Researcher: The target is a CBM-cenC domain-containing protein from Hymenobacter, possibly just one domain of it, and the design is a 63-residue minibinder. How does it sit?

Target: MTSLFSWRGRLLAALVGSLGLLAAGCGGKSDGADADGKVLLRNDFDNLAGWLGTAPQPSLTRERAHSGQYSIKVDANTEFSLGYASTLGQMSEERITKIKVDAWVLAPNAEAGGLLVTHVGDAPPATKPMLWDGFDVVQAANQKYGDWAHVSKVIDIPAEANANTNFGIYLWRNKGNATTYIDDLVITVAP

Starting design: MKAPYYFEQLGFIKNSEQIKAVKKDFEEYIEEEVGEDNLSDSDKVIRKKLNELEEYFKELDSQ

Folding the sequences together gives this model.
């Protein structure tokens, strides 16, 4: 039985406008569009300034971008990126059992750190999440250094989770001091 | 190492009771498992943010 709770679109599907707009000149080329399912989150990182106030955060950067002007990074001085934080109920009115995480990663070499962490859990205080999934995007880039590589992973959402359960995702420099970038993060419902 | 788990909670703290509880757990983790002389840069950043959040909610509660 699908539990239906009030939907809150405040932490929204991120704007894909810069990606989609520029492709629209040639008849709707949507390279970031996902054929697998409903989009739960899309972030090209160009609009986070309004969400985070007027000042850039250390992980929000113009140094490199796959689309638009901005991406997020981790580097020698920035161990954790900005994170997305919401509840499962805010992301979808229908129960989510499986998601697909898609992103573009730019890493300098195989020794670079870069764990795209998905976490699902109870409200604070809680030092043990229901789900902690560390997606090693540097390894997933499969040795494609110095250029943007598309990576993806399917993640099961814990059965005990409900609409009030917290959901978050962020980039962690889990090792080394190299700079690793993520852009065009997309999360969709997976079958 | 538990710094990621404390970082993750920062985005979900919504009141003074939660910040106090998370801060208590964090400081116990530092005392018992890390040691004050061994704080990583991330531990220092997390502590600073927790202190800022505590002050924010203290101000909010005083209205």
């Amino acid at each position: 039985m699908t539990s239906l709770f009030s939907w809150r679109g405040r932490l929204l599907a991120a704007l894909v406008g810069s990606l989609g707009l520029l492709a629209a000149g040639c008849g709707g080329k949507s390279d970031g569009a996902d054929a697998d399912g409903k989009v739960l989150l899309r972030n090209d990182f160009d609009n986070l300034a309004g969400w985070l106030g007027t000042a850039p955060q250390p992980s929000l950067t113009r140094e490199r971008a796959h689309s638009g002007q901005y991406s997020i990074k981790v580097d020698a001085n920035t161990e954790f990126s900005l994170g997305y934080a919401s509840t499962l109920g805010q992301m979808s009115e229908e129960r989510i059992t499986k998601i697909k995480v898609d992103a573009w990663v730019l890493a300098p070499n195989a020794e670079a750190g870069g764990l795209l962490v998905t976490h699902v859990g109870d409200a604070p205080p809680a030092t043990k999440p229901m789900l902690w999934d560390g997606f090693d995007v540097v390894q997933a880039a499969n040795q494609k250094y110095g250029d943007w590589a598309h990576v993806s992973k399917v993640i099961d959402i814990p059965a005990e989770a409900n609409a009030n359960t917290n959901f978050g995702i962020y980039l962690w420099r889990n090792k080394g001091n190299a700079t690793t970038y993520i852009d065009d993060l997309v999360i969709t419902v997976a079958p | 190492m538990k710094a990621p788990y404390y970082f993750e909670q920062l985005g979900f703290i919504k009141n003074s009771e939660q910040i106090k509880a998370v801060k208590k757990d964090f400081e116990e983790y530092i005392e018992e498992e890390v040691g004050e002389d061994n704080l990583s840069d991330s531990d220092k950043v997390i502590r600073k943010k927790l202190n800022e959040l505590e002050e924010y909610f203290k101000e909010l509660d005083s209205q």

Modeller: All structures and binding effects here are predictions, with nothing measured. The binder's first helix lies across the target's Phe80, His119, Trp132, Tyr170 and Trp172. Its second helix meets the target loop around Pro124, and its third reaches target Glu79 and Phe80.

Researcher: What does phenylalanine in place of the binder's Pro4 do?

Modeller: It ranks far worse, so the starting design remains the parent. Pro4 rests against target Phe80 and Trp172, where a larger ring may not fit. The candidate cannot be placed reliably.

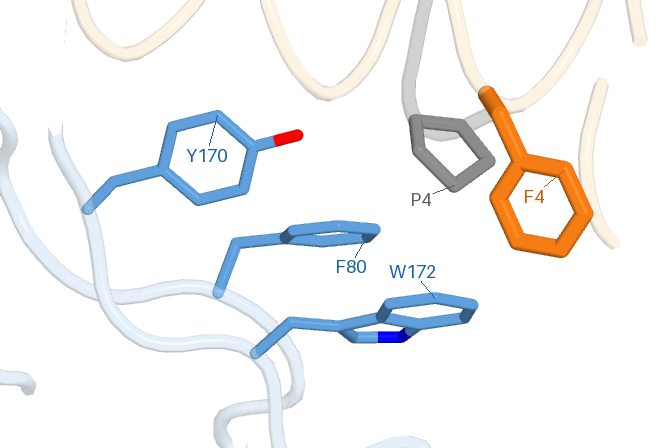
Phenylalanine in place of Pro4 near target Phe80 and Trp172, with the old side chain gray, the new one orange and target residues blue. Only one of the repeated predictions is pictured each time, with dashes for its possible hydrogen bonds; the text goes by what most predictions agree on, which may be fewer bonds.

Researcher: What about leucine in place of both Met1 and Phe7, with phenylalanine in place of Glu8?

Modeller: That is a large predicted loss. In the parent, Met1 only grazes the target, Phe7 contacts target Phe80 and Tyr170, and Glu8 hydrogen-bonds to target Trp132 and Tyr170. No dependable binding mode emerges, and blame cannot be divided.

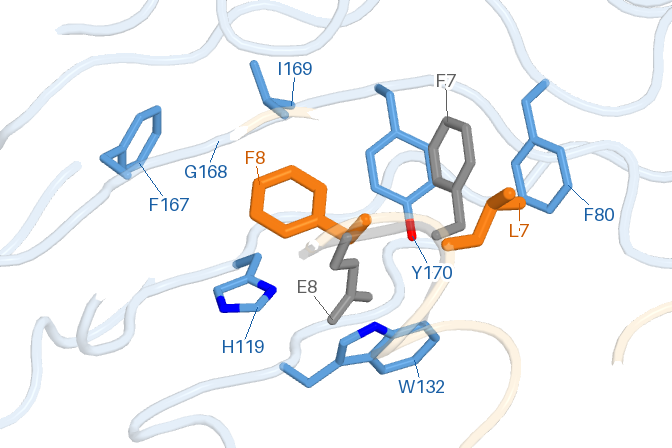
Phenylalanine in place of Glu8 and leucine in place of Phe7, near target Phe80, Trp132 and Tyr170.

Researcher: And alanine in place of Gln9, asparagine in place of Gly11 and glutamine in place of Phe12?

Modeller: Together they are predicted to be very harmful, leaving the placement uncertain. Gln9's hydrogen bond to the target's Ala126 backbone is given up, as is Phe12's ring against target Ala85, His119 and Pro124. Either could matter; Gly11 has little contact to lose.

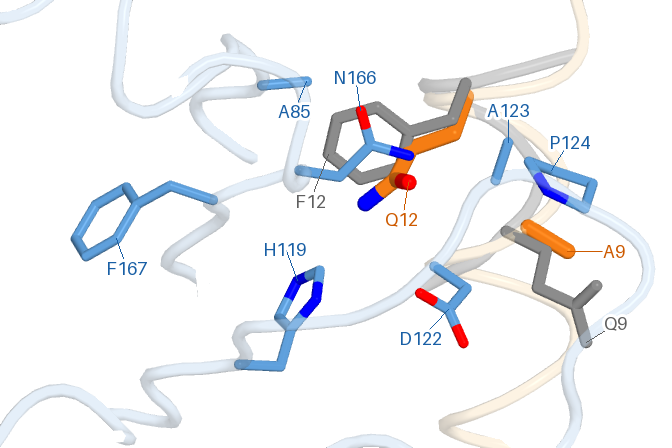
Glutamine in place of Phe12 and alanine in place of Gln9, overlaid on the parent's pose near target Ala85 and Pro124.

Researcher: Take glutamine in place of Pro4, phenylalanine in place of Gln9 and lysine in place of Ser42.

Modeller: This scores far below the parent. It disturbs Pro4's aromatic contacts, Gln9's backbone bond and Ser42's hydrogen bond to target Glu79 all at once, and no trustworthy structure shows which matters.

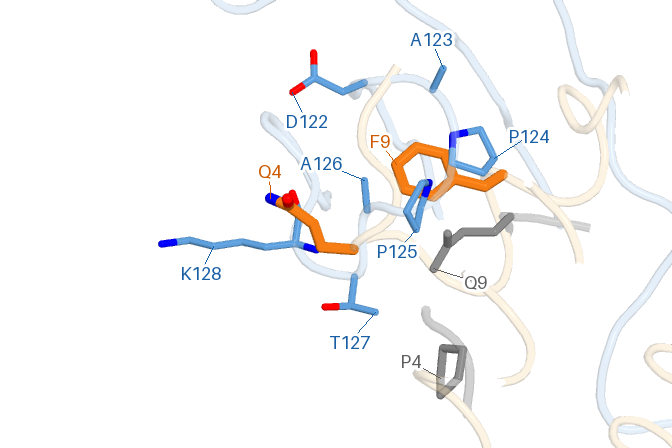
Phenylalanine in place of Gln9 and glutamine in place of Pro4, overlaid on the parent's pose with target Pro124 and Ala126.

Researcher: How does leucine in place of Glu8 fare alone?

Modeller: It is predicted to destabilize the complex severely, with no clear docking position. Leucine cannot make glutamate's hydrogen bonds to target Trp132 and Tyr170, which this parent may depend on.

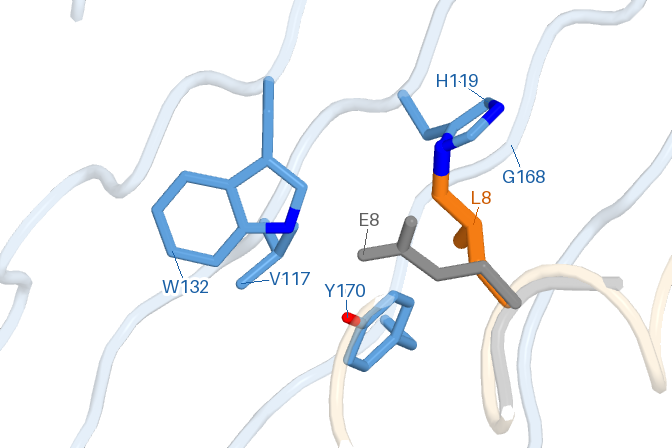
Leucine in place of Glu8, near target His119, Trp132 and Tyr170.

Researcher: And leucine in place of Gln9?

Modeller: It ranks much worse. Leucine touches target Thr127 instead of Pro124 and Ala126, and the binder shifts, pulling its Pro4 off target Phe80. Gln9's backbone bond may help position this parent.

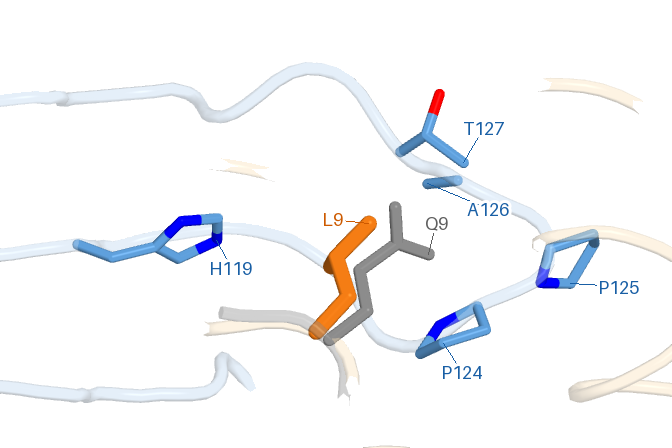
Leucine in place of Gln9, beside target Pro124, Ala126 and Thr127.

Researcher: What of serine in place of Pro4, tyrosine in place of Phe7 and proline in place of Glu8?

Modeller: That is a predicted gain, and it becomes the parent. The binder repositions. Ser4 hydrogen-bonds to target Trp132 and, through its backbone, to Tyr170. Tyr7 keeps the aromatic contacts and adds a bond to the target's Ser81 backbone, while Pro8 nestles against target His119 and Tyr170. Ser4 plausibly takes over Glu8's bonding role, though no change is isolated.

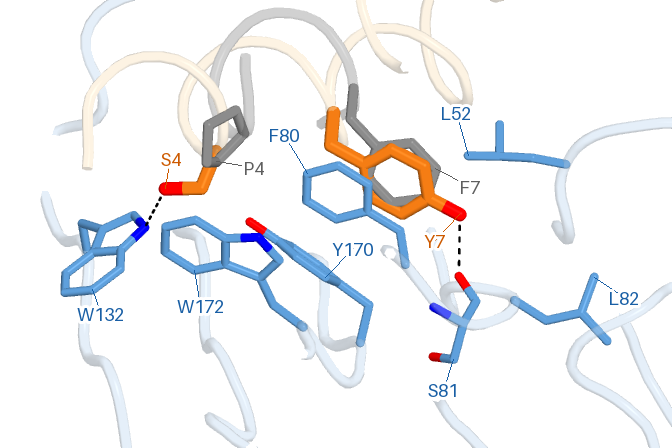
Tyrosine in place of Phe7 and serine in place of Pro4, near target Ser81, Trp132 and Tyr170.

Researcher: Now phenylalanine in place of Pro8?

Modeller: It scores above the parent and replaces it. The ring keeps target His119 and trades Tyr170 for Asn166, Phe167 and Gly168, probably covering more of the strand surface. Phenylalanine here was part of an earlier losing candidate, but that lacked Ser4 and Tyr7.

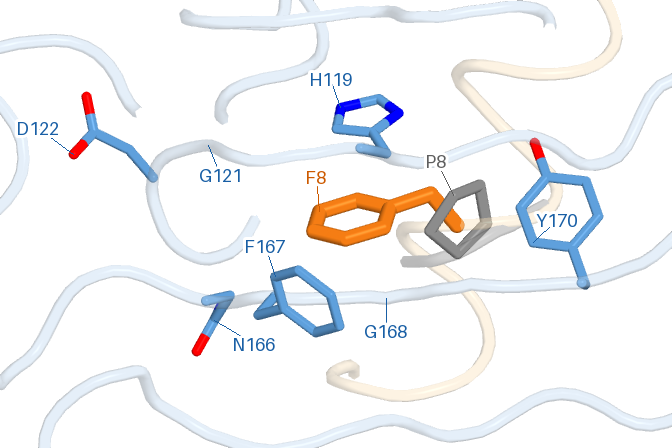
Phenylalanine in place of Pro8, near target His119, Asn166 and Phe167.

Researcher: What about proline in place of Phe8, leucine in place of Gln9 and glutamine in place of Gly11?

Modeller: The combination is predicted to be helpful and is carried forward. Pro8 returns to target Tyr170, Leu9 exchanges glutamine's backbone bonds for contact with target Thr127, and Gln11 reaches target Ala85. This also outranks the earlier Pro8 parent, so Leu9 and Gln11 appear useful as a pair. Leu9 alone hurt the starting design, so its surroundings seem to matter.

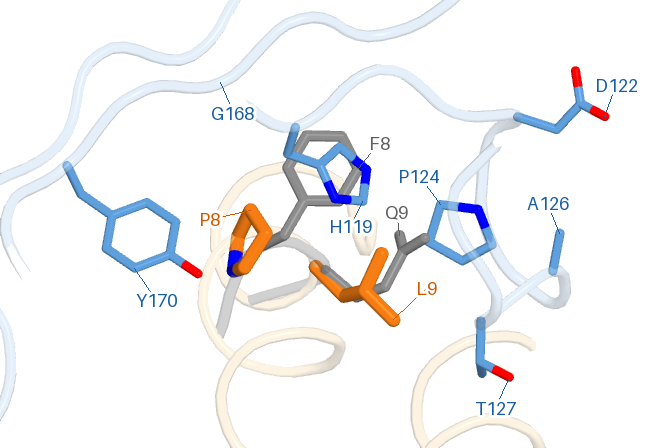
Proline in place of Phe8 and leucine in place of Gln9, near target His119, Thr127 and Tyr170.

Researcher: And proline in place of Ala3?

Modeller: It is predicted to be harmless, ranking about level, and the parent stays. Proline touches target Trp172 where alanine has no lasting contact, but that apparently adds little.

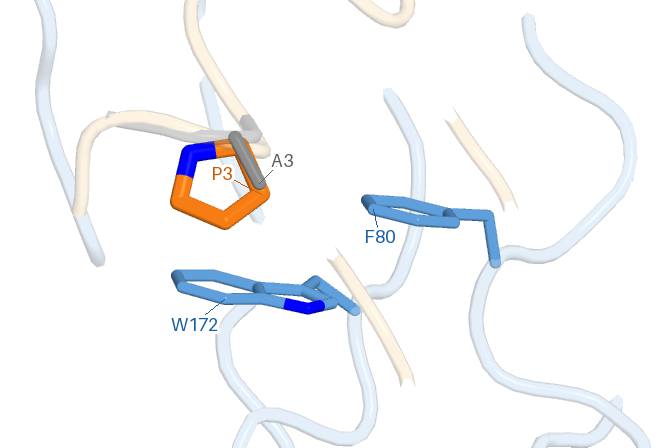
Proline in place of Ala3, near target Phe80 and Trp172.

Researcher: Consider phenylalanine in place of Tyr7, isoleucine in place of Phe12 and glutamine in place of Val22.

Modeller: A large loss is predicted, without a credible arrangement. The changes remove Tyr7's bonding hydroxyl, Phe12's flat ring against target Pro124 and Val22's nonpolar contact with target Thr127. Any could contribute.

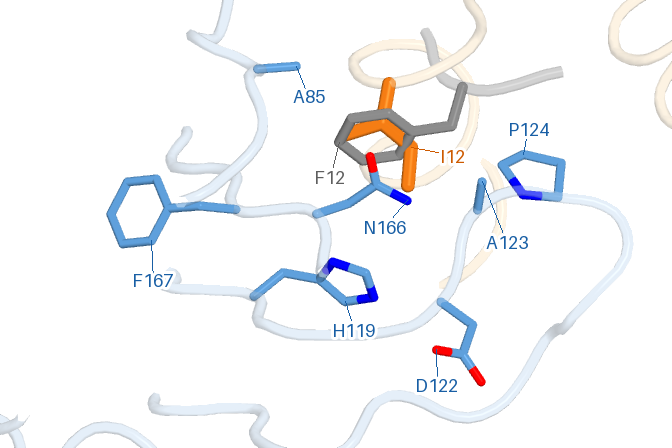
Isoleucine in place of Phe12, near target Ala85, Pro124 and Asn166.

Researcher: What does isoleucine in place of Ala21 do?

Modeller: It ranks far worse. Both side chains touch target Pro125, but the binder's Phe12 and Ile13 lose target Pro124, and its Tyr6 loses target Thr127. The added bulk may wedge the binder away from this loop.

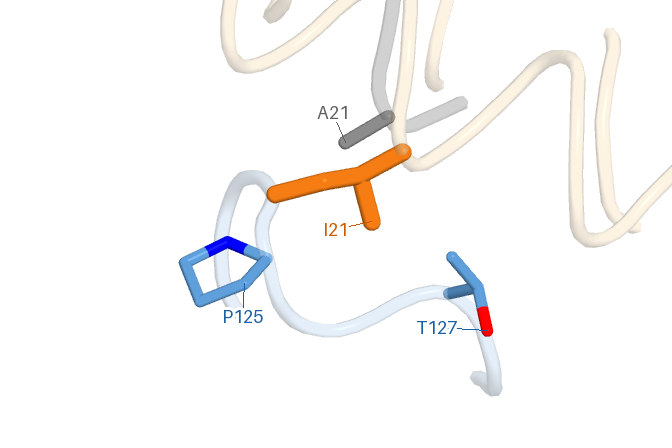
Isoleucine in place of Ala21, beside target Pro125 and Thr127.

Researcher: And glutamate in place of Tyr6?

Modeller: It is predicted to be strongly harmful, and the binder's position becomes unclear. Tyr6 leans on target Thr127, and a smaller, charged side chain probably cannot supply that surface.

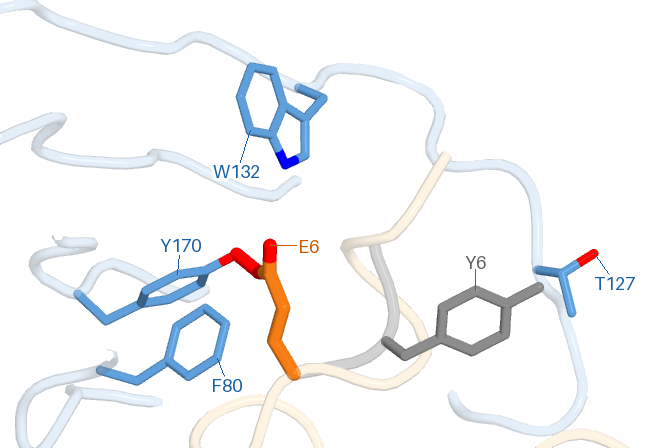
Glutamate in place of Tyr6, near target Thr127 and Trp132.

Researcher: How about aspartate in place of Ser4?

Modeller: It scores far below the parent, with no reliable placement. Ser4 sits against target Trp132 and Trp172, where a larger, charged group may be costly to strip of water.

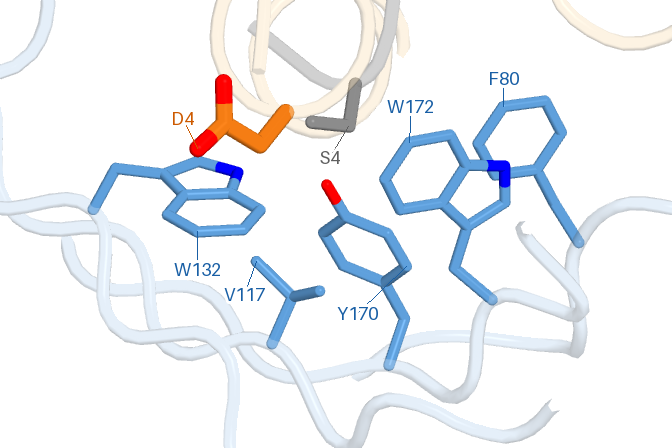
Aspartate in place of Ser4, overlaid on the parent's pose near target Trp132 and Trp172.

Researcher: Take glutamine in place of Met1, phenylalanine in place of Tyr7 and histidine in place of Gln18.

Modeller: They are predicted to destabilize the complex greatly. His18 preserves the bond to the target's Pro124 backbone, but Gln1 only brushes target Trp132, which Met1 lies against, and Phe7 cannot bond to target Ser81. The binder's Tyr6 and Val22 also leave target Thr127.

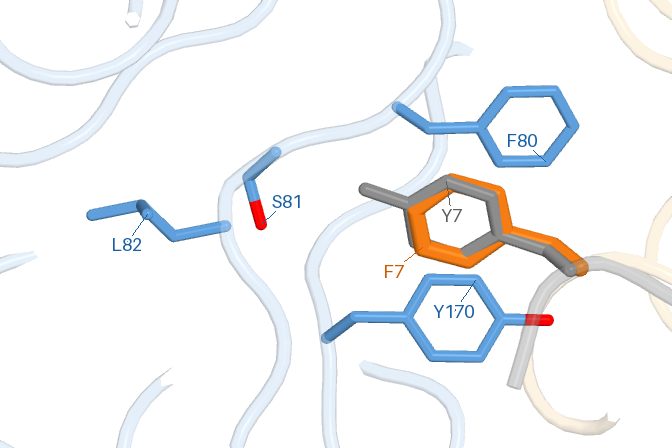
Phenylalanine in place of Tyr7, near target Phe80, Ser81 and Tyr170.

Researcher: What about tryptophan in place of Tyr7, glutamate in place of Gln11 and tyrosine in place of Phe12?

Modeller: This ranks much worse. Trp7 and Glu11 keep their predecessors' contacts, while Tyr12 loses target Ala85, and the hold on the target's Pro124 and Thr127 thins. The contacts do not reveal which change is responsible.

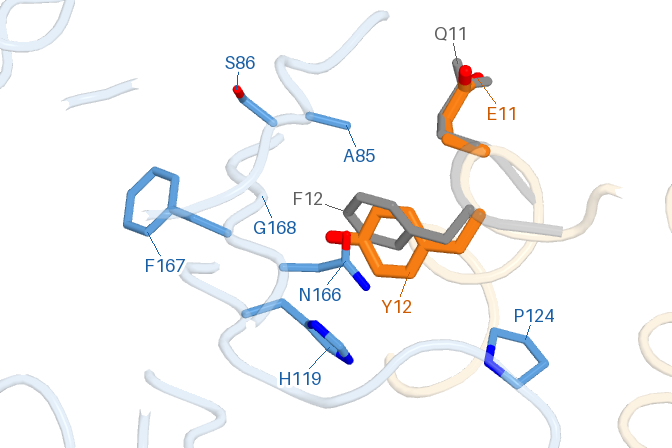
Tyrosine in place of Phe12 and glutamate in place of Gln11, near target Ala85, Pro124 and Asn166.

Researcher: And glutamine in place of Met1, proline in place of Ser4 and phenylalanine in place of Tyr7?

Modeller: That is a steep predicted loss. Pro4 still meets target Trp132 and Trp172 but has no hydroxyl, Gln1 drifts off the target, and Phe7 forfeits the bond to target Ser81. Every candidate reverting Tyr7 to phenylalanine ranks far worse, though always alongside other changes.

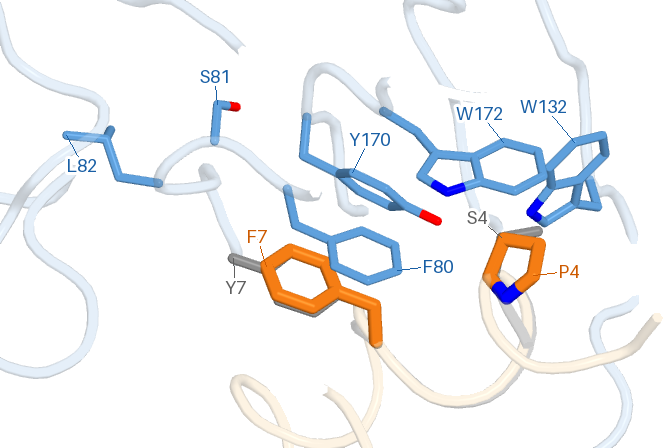
Proline in place of Ser4 and phenylalanine in place of Tyr7, near target Ser81, Trp132 and Trp172.

Researcher: Which design comes out best overall?

Modeller: The parent carrying Ser4, Tyr7, Pro8, Leu9 and Gln11. It ranks far better than the start, and its interface is predicted with confidence.

Final design: MKASYYYPLLQFIKNSEQIKAVKKDFEEYIEEEVGEDNLSDSDKVIRKKLNELEEYFKELDSQ

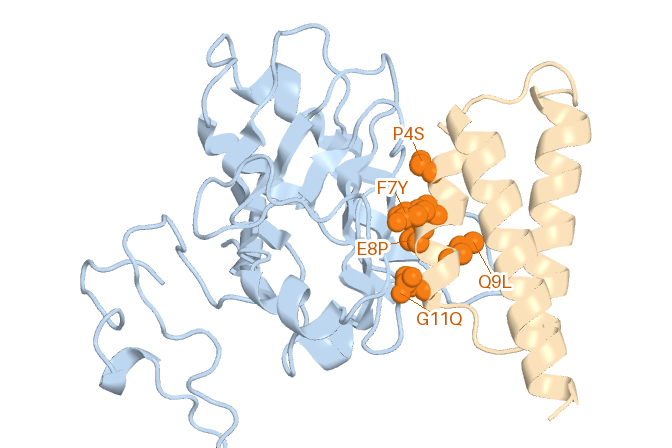
The whole final complex, with the target pale blue, the binder pale orange and side chains differing from the start as orange spheres.

Researcher: What does this target want from a binder?

Modeller: The predictions favor a first helix combining close nonpolar fit with well-placed hydrogen bonds. That means small, neutral Ser4 by the target's tryptophans, Tyr6 on target Thr127, Tyr7 against target Phe80 and bonded to Ser81, and Phe12 between target Ala85 and Pro124. Binder position 8 accepts proline or phenylalanine once Ser4 and Tyr7 are present, and Leu9 is favored together with Gln11. The evidence for Tyr7 and Phe12 comes only from combined changes.

The predictions disfavor acidic side chains at binder positions 4 and 6, a large ring at 4, extra bulk at 21, and giving up hydrogen bonds to target Trp132 and Tyr170 without replacing them.